Designing a minibinder against an Hpt domain-containing protein

The target is an Hpt domain-containing protein from Desulfobacca acetoxidans.

Target sequence: MDIEAMARELGLERDEFLEILALFLEAGWQDLTALETEFRRGAFEAAAAAAHSLKGAALNLGLQDIASQARQLEQAAKNASLEGVAGRLTSLGEQLRHLGRLAEIQQST

Starting binder sequence: MSERERERLEEQLEEVLEELVKIVKEYAKEKGVSIKDVFGEEYEYNSDFRVAFKLAKIYARKLAE

Predicted starting complex, target first:
Amino acid sequence: MDIEAMARELGLERDEFLEILALFLEAGWQDLTALETEFRRGAFEAAAAAAHSLKGAALNLGLQDIASQARQLEQAAKNASLEGVAGRLTSLGEQLRHLGRLAEIQQST
Amino acid sequence: MSERERERLEEQLEEVLEELVKIVKEYAKEKGVSIKDVFGEEYEYNSDFRVAFKLAKIYARKLAE
């Protein structure tokens, strides 16, 4: 799904969507950093909260793959389990980088 | 803006506002405080609130035009 399609889904102009996507990426990288630390430290209540927040932010933008990873991380945290967590954090980082590249391409003429 | 476009924006704004209320209630419950205390400018909000609030502002601005 490209930037134009994402914006249309939300009823936004392209520039409006890019503005909120920039906010999402900033907040998303902060959430990912927190999740990495919190899971490593066994701070599962905090990890669940960060995952829940990332999931909600992603759903608001229709970012289904990111929301799915965040949902699984939230569930892992609620179960106090590290199973699959490292792989999902890696996948989230790749997805955030991909979105960042898409946003940069759409901003250039 | 067409009447259909306005109605769509109104529905989207309503959905986002409902989500914001849910987020605020969950946050207040988690912190053990009242809802009115969460709306202080000194509260650091999570990503779900920040994104939803930005969406609401954009939709409200579009409707005011």

All structures and outcomes here are computed predictions, and none has been measured in a laboratory.

Round 1 mutates the binder with R8->Y and L9->K. Binder R8 hydrogen-bonds to the backbone of target R8 and E9, while binder L9 grazes target G11. Would switching to this variant improve the design?

Prediction: No, a setback. Neither new residue holds a steady contact, so the lost backbone bonds may be the cost.

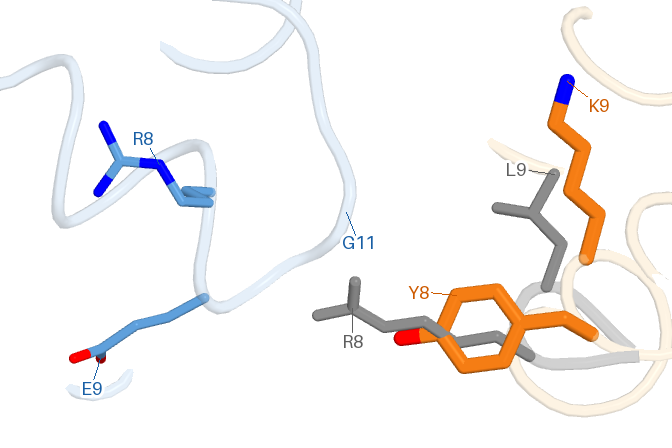
R8->Y and L9->K near target R8, E9 and G11, with old side chains gray, new ones orange and target residues blue. The close-ups each come from a single predicted structure, whose polar contacts are dashed; the description keeps to bonds found in a majority of the models.

Round 2 tries Q12->S, E26->K and V51->A. The glutamine hydrogen-bonds to the target's L10 backbone, the glutamate to target H52, and the valine nestles among target I20, F24, A57 and L61. Is this a gain or a loss for binding?

Prediction: Seemingly a large loss. No reliable binding pose emerges. Alanine probably underfills the hydrophobic patch, though the polar mutations may also contribute.

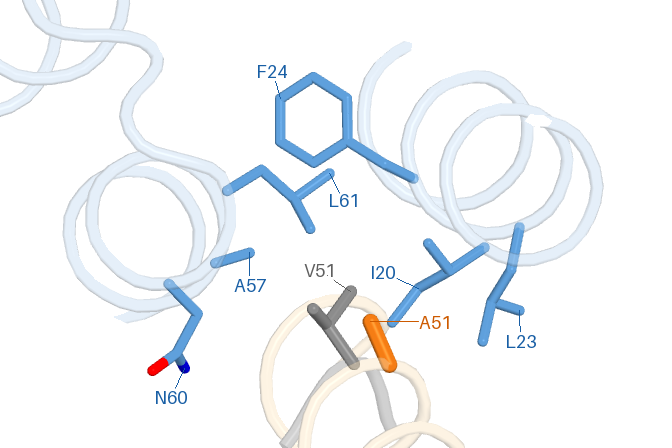
V51->A laid onto the earlier pose, near target I20, F24, A57 and L61.

Round 3 pairs R8->F with E19->Q. The arginine bonds to the target backbone, and the glutamate only brushes target N60. Should this pair be avoided?

Prediction: Not necessarily; it is about neutral and is not kept. Binder F8 rests on target L10 and G11, and binder Q19 hydrogen-bonds to target N60, perhaps offsetting the backbone bonds lost from binder R8 and Q12.

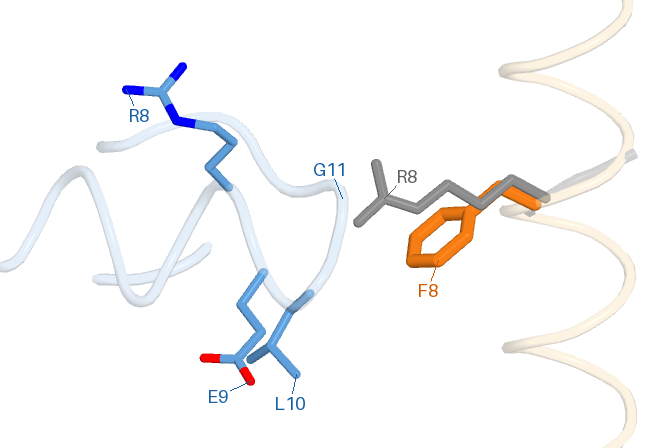
R8->F near target R8, E9, L10 and G11.

Round 4 makes R50->L, L55->K and I58->E in helix 3. The arginine lies against target L23, forms a salt bridge with target E26 and hydrogen-bonds to target Q30. The leucine touches target I20 and N60, and the isoleucine target E16. Is the change neutral for binding?

Prediction: No, it is highly detrimental. The binder cannot be placed with confidence. Plausibly, lysine suits the hydrophobic surface poorly, glutamate repels target E16, and the salt bridge is missed.

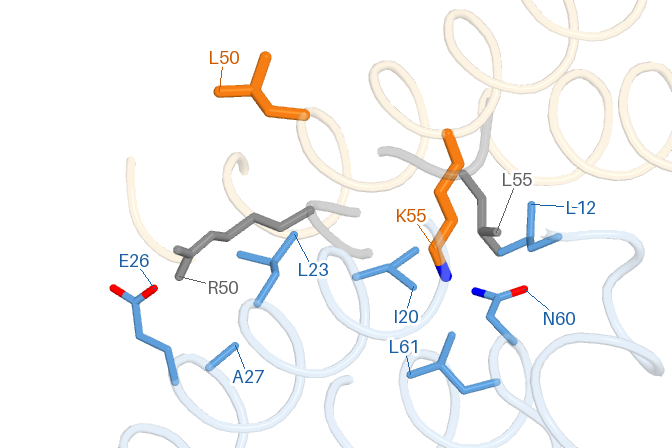
R50->L and L55->K laid onto the earlier pose, near target I20, L23, E26 and N60.

Round 5 combines Q12->M, S47->W and V51->E. The glutamine bonds to the target's L10 backbone, the serine hydrogen-bonds to target D31 and S53, and the valine occupies the hydrophobic patch. Is binding preserved?

Prediction: No, it is greatly reduced. There is no dependable pose. Burying a charge and crowding a small polar site are both likely penalties.

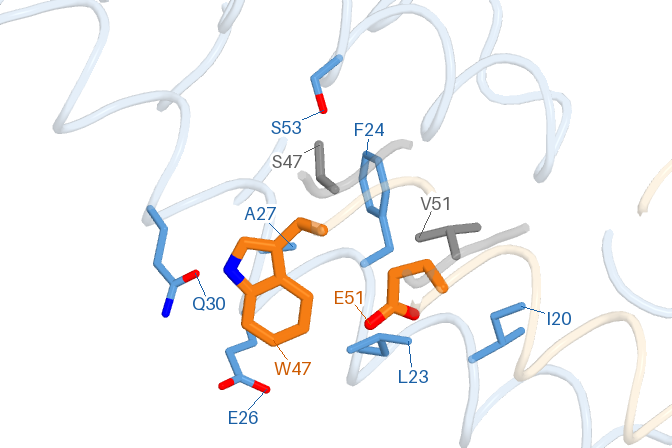
V51->E and S47->W laid onto the earlier pose, near target I20, F24, Q30 and S53.

Round 6 tests R50->V and A52->L. The arginine reaches target L23, E26 and Q30, while the alanine skims target N60. Would adopting this variant improve the design?

Prediction: No, a setback. Binder L52 and D48 engage target N60, but binder V50 keeps only target L23, and binder R8 and E26 lose hydrogen bonds. The polar losses seem to outweigh the gains.

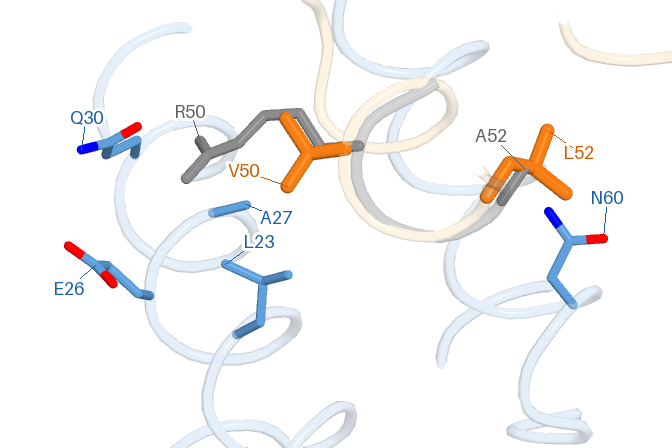
R50->V and A52->L near target L23, E26, Q30 and N60.

Round 7 brings R8->F, V16->L and D48->Q. The arginine bonds to the target backbone, and the valine has no steady contact. The aspartate sits against target S53 and G56, bonding to that serine through both side chain and backbone. Is this a gain or a loss for binding?

Prediction: Seemingly a gain, and all three mutations carry forward in the best design so far. Binder F8 leans on target L10, binder L16 grazes target N60, and binder L55 gains target L12. Binder Q48 keeps the packing and backbone bond, though not the side-chain bond. Added hydrophobic contact or the removed charge may help, but neither is isolated.

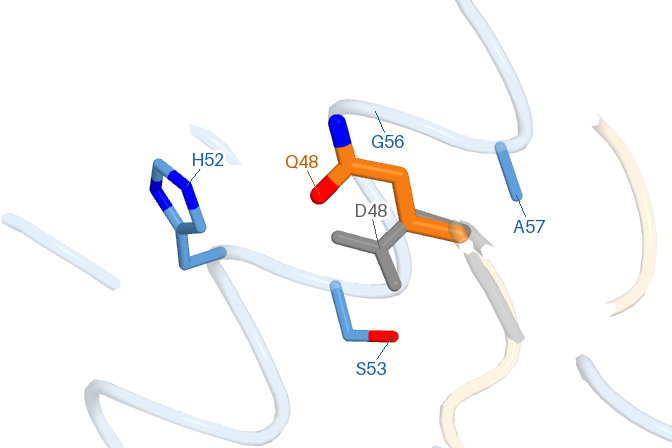
D48->Q near target H52, S53, G56 and A57.

Round 8 applies Q48->G, R50->K and I58->A. The glutamine covers target S53 and G56, the arginine meets target L23 and E26, and the isoleucine touches target E16. Should this set be avoided?

Prediction: Yes, binding drops. Glycine retains only the backbone bond, lysine loses the salt bridge, and alanine just brushes target L12 and I20. The smaller side chains probably leave the interface too sparse.

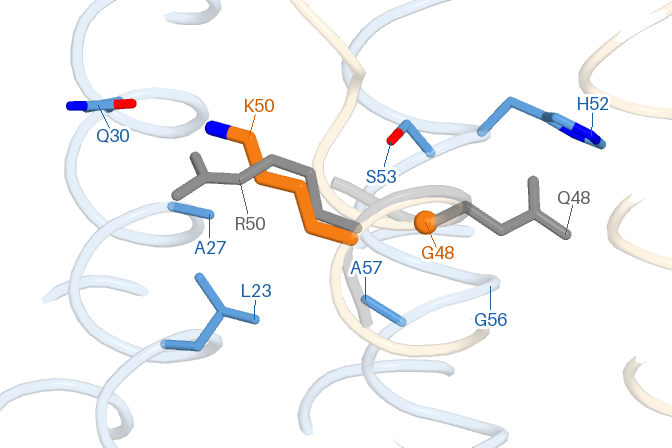
Q48->G and R50->K near target L23, Q30, S53 and G56.

Round 9 joins R50->K with K54->L. The arginine pairs with target E26, while binder K54 lies along target E19, I20 and L23, forming a salt bridge with target E19. Is the change neutral for binding?

Prediction: Yes, roughly neutral, and it is not kept. The salt bridges disappear, as do some bonds from binder S47 to target S53, yet both mutated positions keep their packing. That suggests nonpolar contact matters more here than charge.

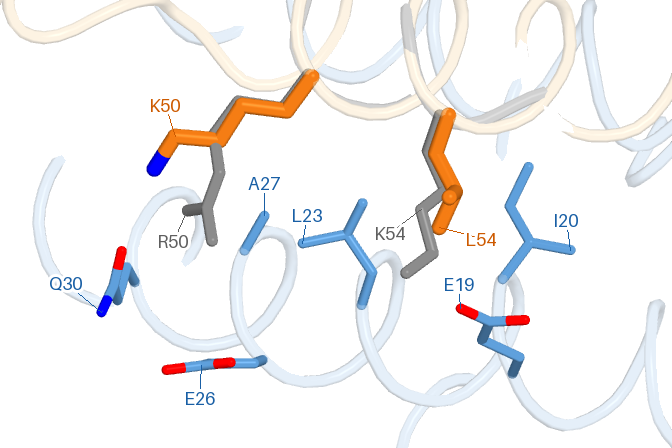
K54->L and R50->K near target E19, I20, L23 and E26.

Round 10 tries R50->Q and V51->S. The arginine contacts target L23 and E26, and the valine fills the hydrophobic patch. Is binding preserved?

Prediction: No, it is reduced. Glutamine scarcely reaches target L23. Serine touches target A57 and hydrogen-bonds to target N60, apparently a poor trade for contact with target I20, F24 and L61.

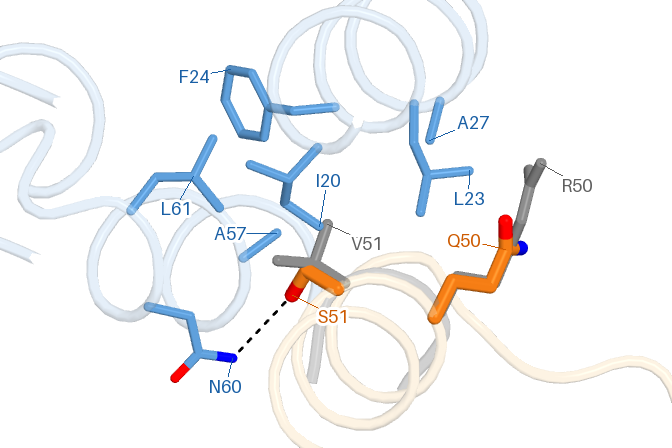
V51->S and R50->Q near target I20, L23, F24, A57 and N60.

Round 11 makes E30->Q and I58->W. The glutamate has no stable target partner, and the isoleucine rests on target E16. Would swapping the best design so far for this variant help?

Prediction: No, a major setback. Glutamine also lacks a partner, while tryptophan spreads across target L12, E16, E19 and I20. Binder L55 and K62 lose packing, so the bulky ring may displace its neighbors.

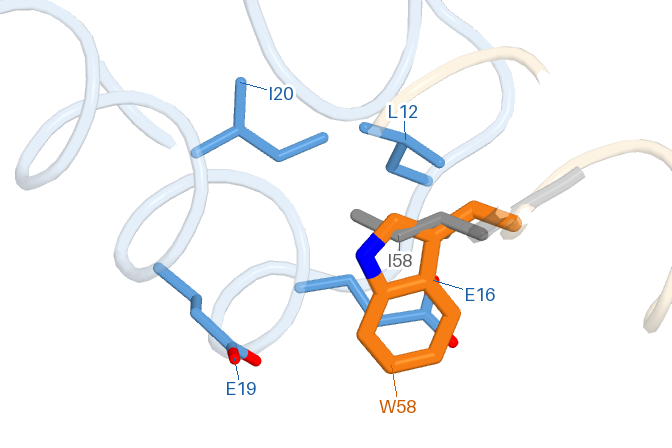
I58->W near target L12, E16, E19 and I20.

Round 12 combines L9->W, Q48->N and K62->Y. The leucine grazes target L10 and G11, the glutamine covers target S53 and G56, and the lysine forms a salt bridge with target E16. Is this a gain or a loss for binding?

Prediction: Seemingly a large loss. Tryptophan bonds to the target's G11 backbone, asparagine keeps the glutamine's contacts, and tyrosine hydrogen-bonds to target E16, whose salt bridge passes to binder R61. Binder V51 loses target I20, but the contacts do not readily explain so large a drop.

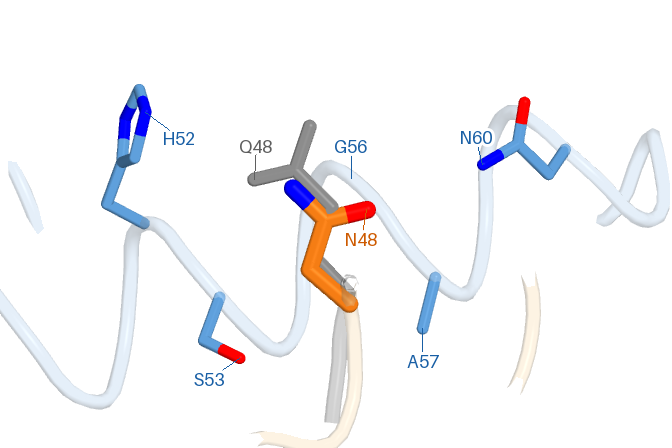
Q48->N near target H52, S53, G56 and N60.

Round 13 tests E30->R, S47->Y and V51->W. The glutamate makes no lasting contact, the serine bonds to target D31 and S53, and the valine sits in the hydrophobic patch. Should this set be avoided?

Prediction: Yes, binding drops sharply. No convincing pose is found, probably because aromatic rings are too large for one or both of the sites at binder positions 47 and 51.

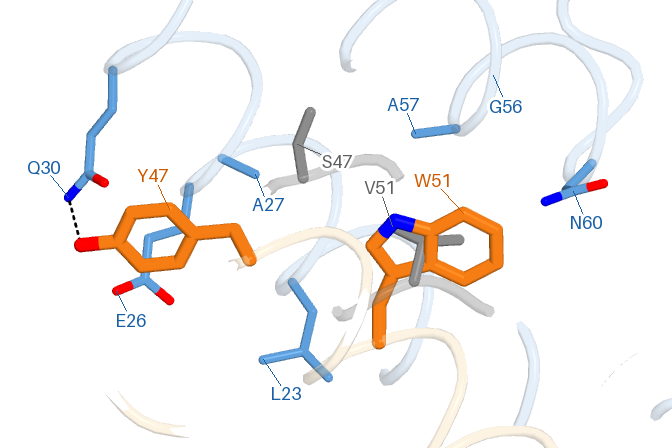
V51->W and S47->Y laid onto the earlier pose, near target L23, Q30, A57 and N60.

Round 14 pairs E30->M with Y59->Q. The glutamate has no steady partner, while the tyrosine lies on target L12 and hydrogen-bonds to the target's L10 backbone. Is the change neutral for binding?

Prediction: No, it is strongly detrimental. The binder's placement becomes uncertain. Losing the tyrosine's ring and hydroxyl is the likelier cause, although that mutation is not tested alone.

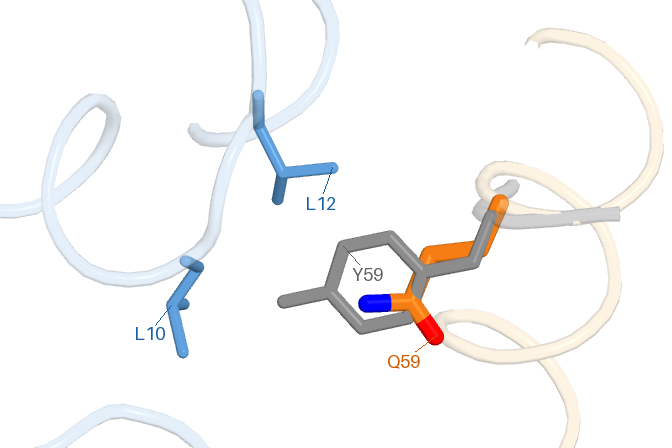
Y59->Q near target L10 and L12.

Round 15 applies Q48->K and K62->R. The glutamine sits against target S53 and G56, and binder K62 both packs and pairs with target E16. Is binding preserved?

Prediction: No, it is reduced. Binder K48 adds a hydrogen bond to target H52. Binder R62 keeps the salt bridge and bonds to the target's G11 backbone, but loses its packing. These contacts offer no clear reason for the decline.

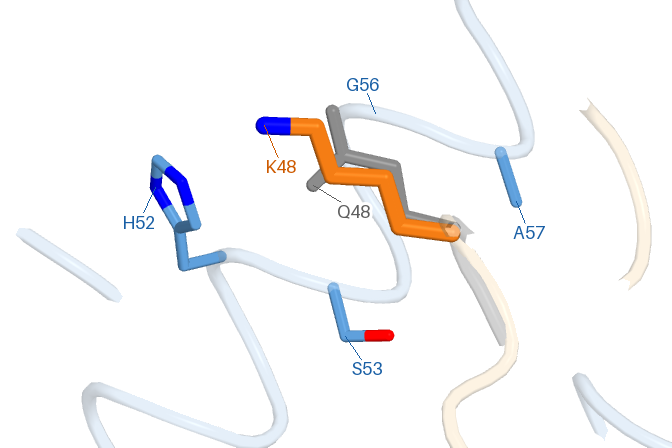
Q48->K near target H52, S53, G56 and A57.

Round 16 brings E19->Q, R50->K and K54->L. Binder E19 hydrogen-bonds to target N60, while binder R50 and K54 form salt bridges with target E26 and E19, respectively. Would this variant improve on the best design so far?

Prediction: No, it is a lateral change and is not kept. Glutamine maintains the bond to target N60, and the rest behaves as in round 9, suggesting that E19->Q adds little in this setting.

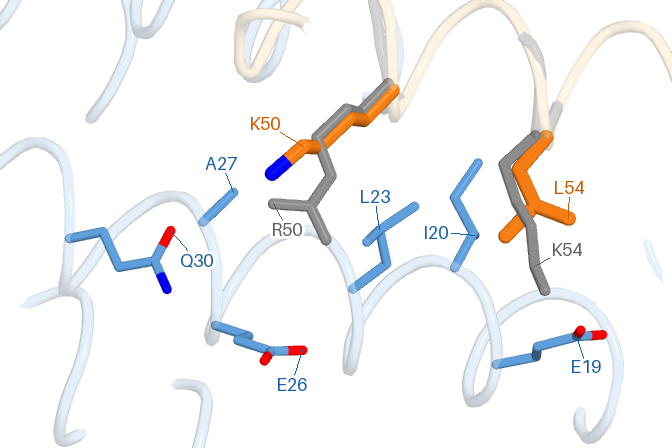
K54->L and R50->K near target E19, I20, L23 and E26.

Round 17 joins E19->Q with V38->A. The glutamate bonds to target N60, and the valine, in helix 2, has no steady target contact. Is this a gain or a loss for binding?

Prediction: Seemingly a gain, and both mutations carry forward. Glutamine keeps the bond, and alanine makes no lasting contact. Binder Q48 gains a backbone-to-backbone hydrogen bond with target S53, while binder S47 trades some bonding to that residue for packing. The binder may settle differently, but neither mutation can be credited alone.

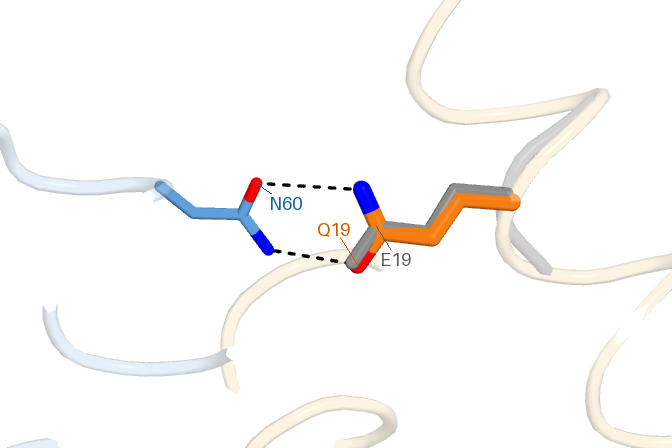
E19->Q near target N60.

Round 18 tries F8->R, N46->D and L55->Y. The phenylalanine touches target L10, the asparagine hydrogen-bonds to target S53, and the leucine rests on target L12. Should this set be avoided?

Prediction: Yes, binding falls steeply. Arginine merely grazes target E9, and aspartate keeps the bond. Tyrosine reaches target L10, L12, I20, N60 and L61, while binder V51 loses target I20 and L61 and binder Q48 loses its new backbone bond. The ring may wedge the helix out of position.

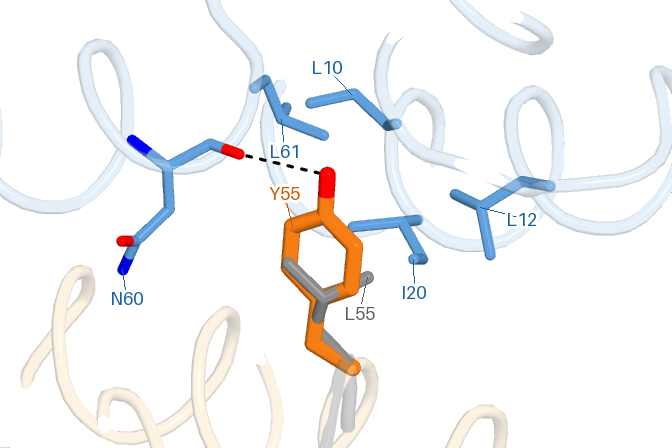
L55->Y near target L10, L12, I20, N60 and L61.

Round 19 makes Q19->Y, N46->S and Q48->G. Binder Q19 bonds to target N60, binder N46 and Q48 bond to target S53, and binder Q48 also covers target S53 and G56. Is the change neutral for binding?

Prediction: No, it is very detrimental. The bonds to target S53 survive, but tyrosine only skims target N60, glycine offers no packing, and binder R50 loses its links to target E26 and Q30. Together these losses probably loosen the interface.

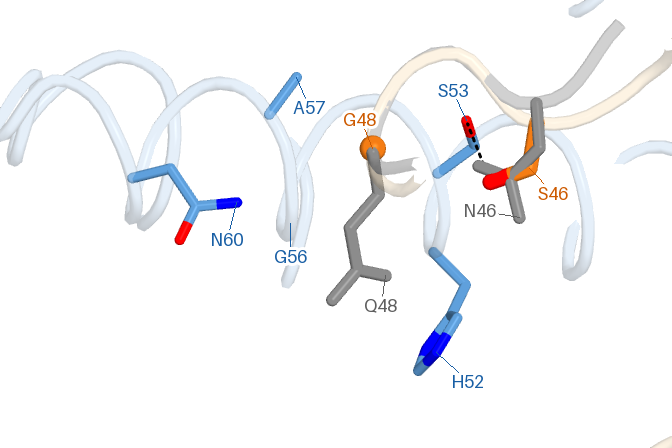
Q48->G and N46->S near target H52, S53, G56 and N60.

The best design overall comes from round 17 and carries R8->F, V16->L, E19->Q, V38->A and D48->Q. It is predicted to be far better than the start, with a confidently modelled interface.

Final binder sequence: MSEREREFLEEQLEELLEQLVKIVKEYAKEKGVSIKDAFGEEYEYNSQFRVAFKLAKIYARKLAE

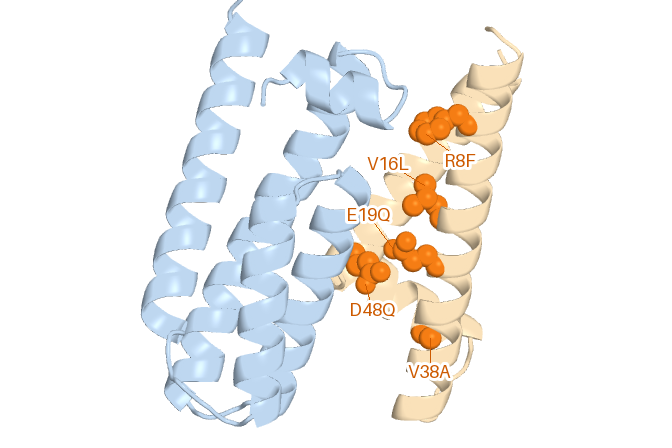
The final complex, with the target pale blue, the binder pale orange and side chains that differ from the start as orange spheres.

What does this target want from a binder? The predictions favor an interface carried by helix 3, though mutations come in groups, so single-position preferences are inferences. At its center, compact, hydrophobic binder V51 fits target I20, F24, A57 and L61. Small, polar binder S47 meets target D31, and with binder N46 and an uncharged Q48 it holds target S53. Farther along, the predictions favor medium aliphatic side chains at binder 55 and 58, tyrosine at 59 for target L10 and L12, and lysine at 62 for target E16.

Binder 50 and 54 appear to need enough reach to pack against target L23, with lysine and leucine together tolerated in place of arginine and lysine. From helix 1, binder F8 and Q19 add contacts with target L10 and N60. The predictions disfavor shrinking binder V51 or making it polar, glycine at binder 48, replacing binder Y59 with glutamine, and aromatic rings at binder 47, 51, 55 or 58, even where they touch more of the target.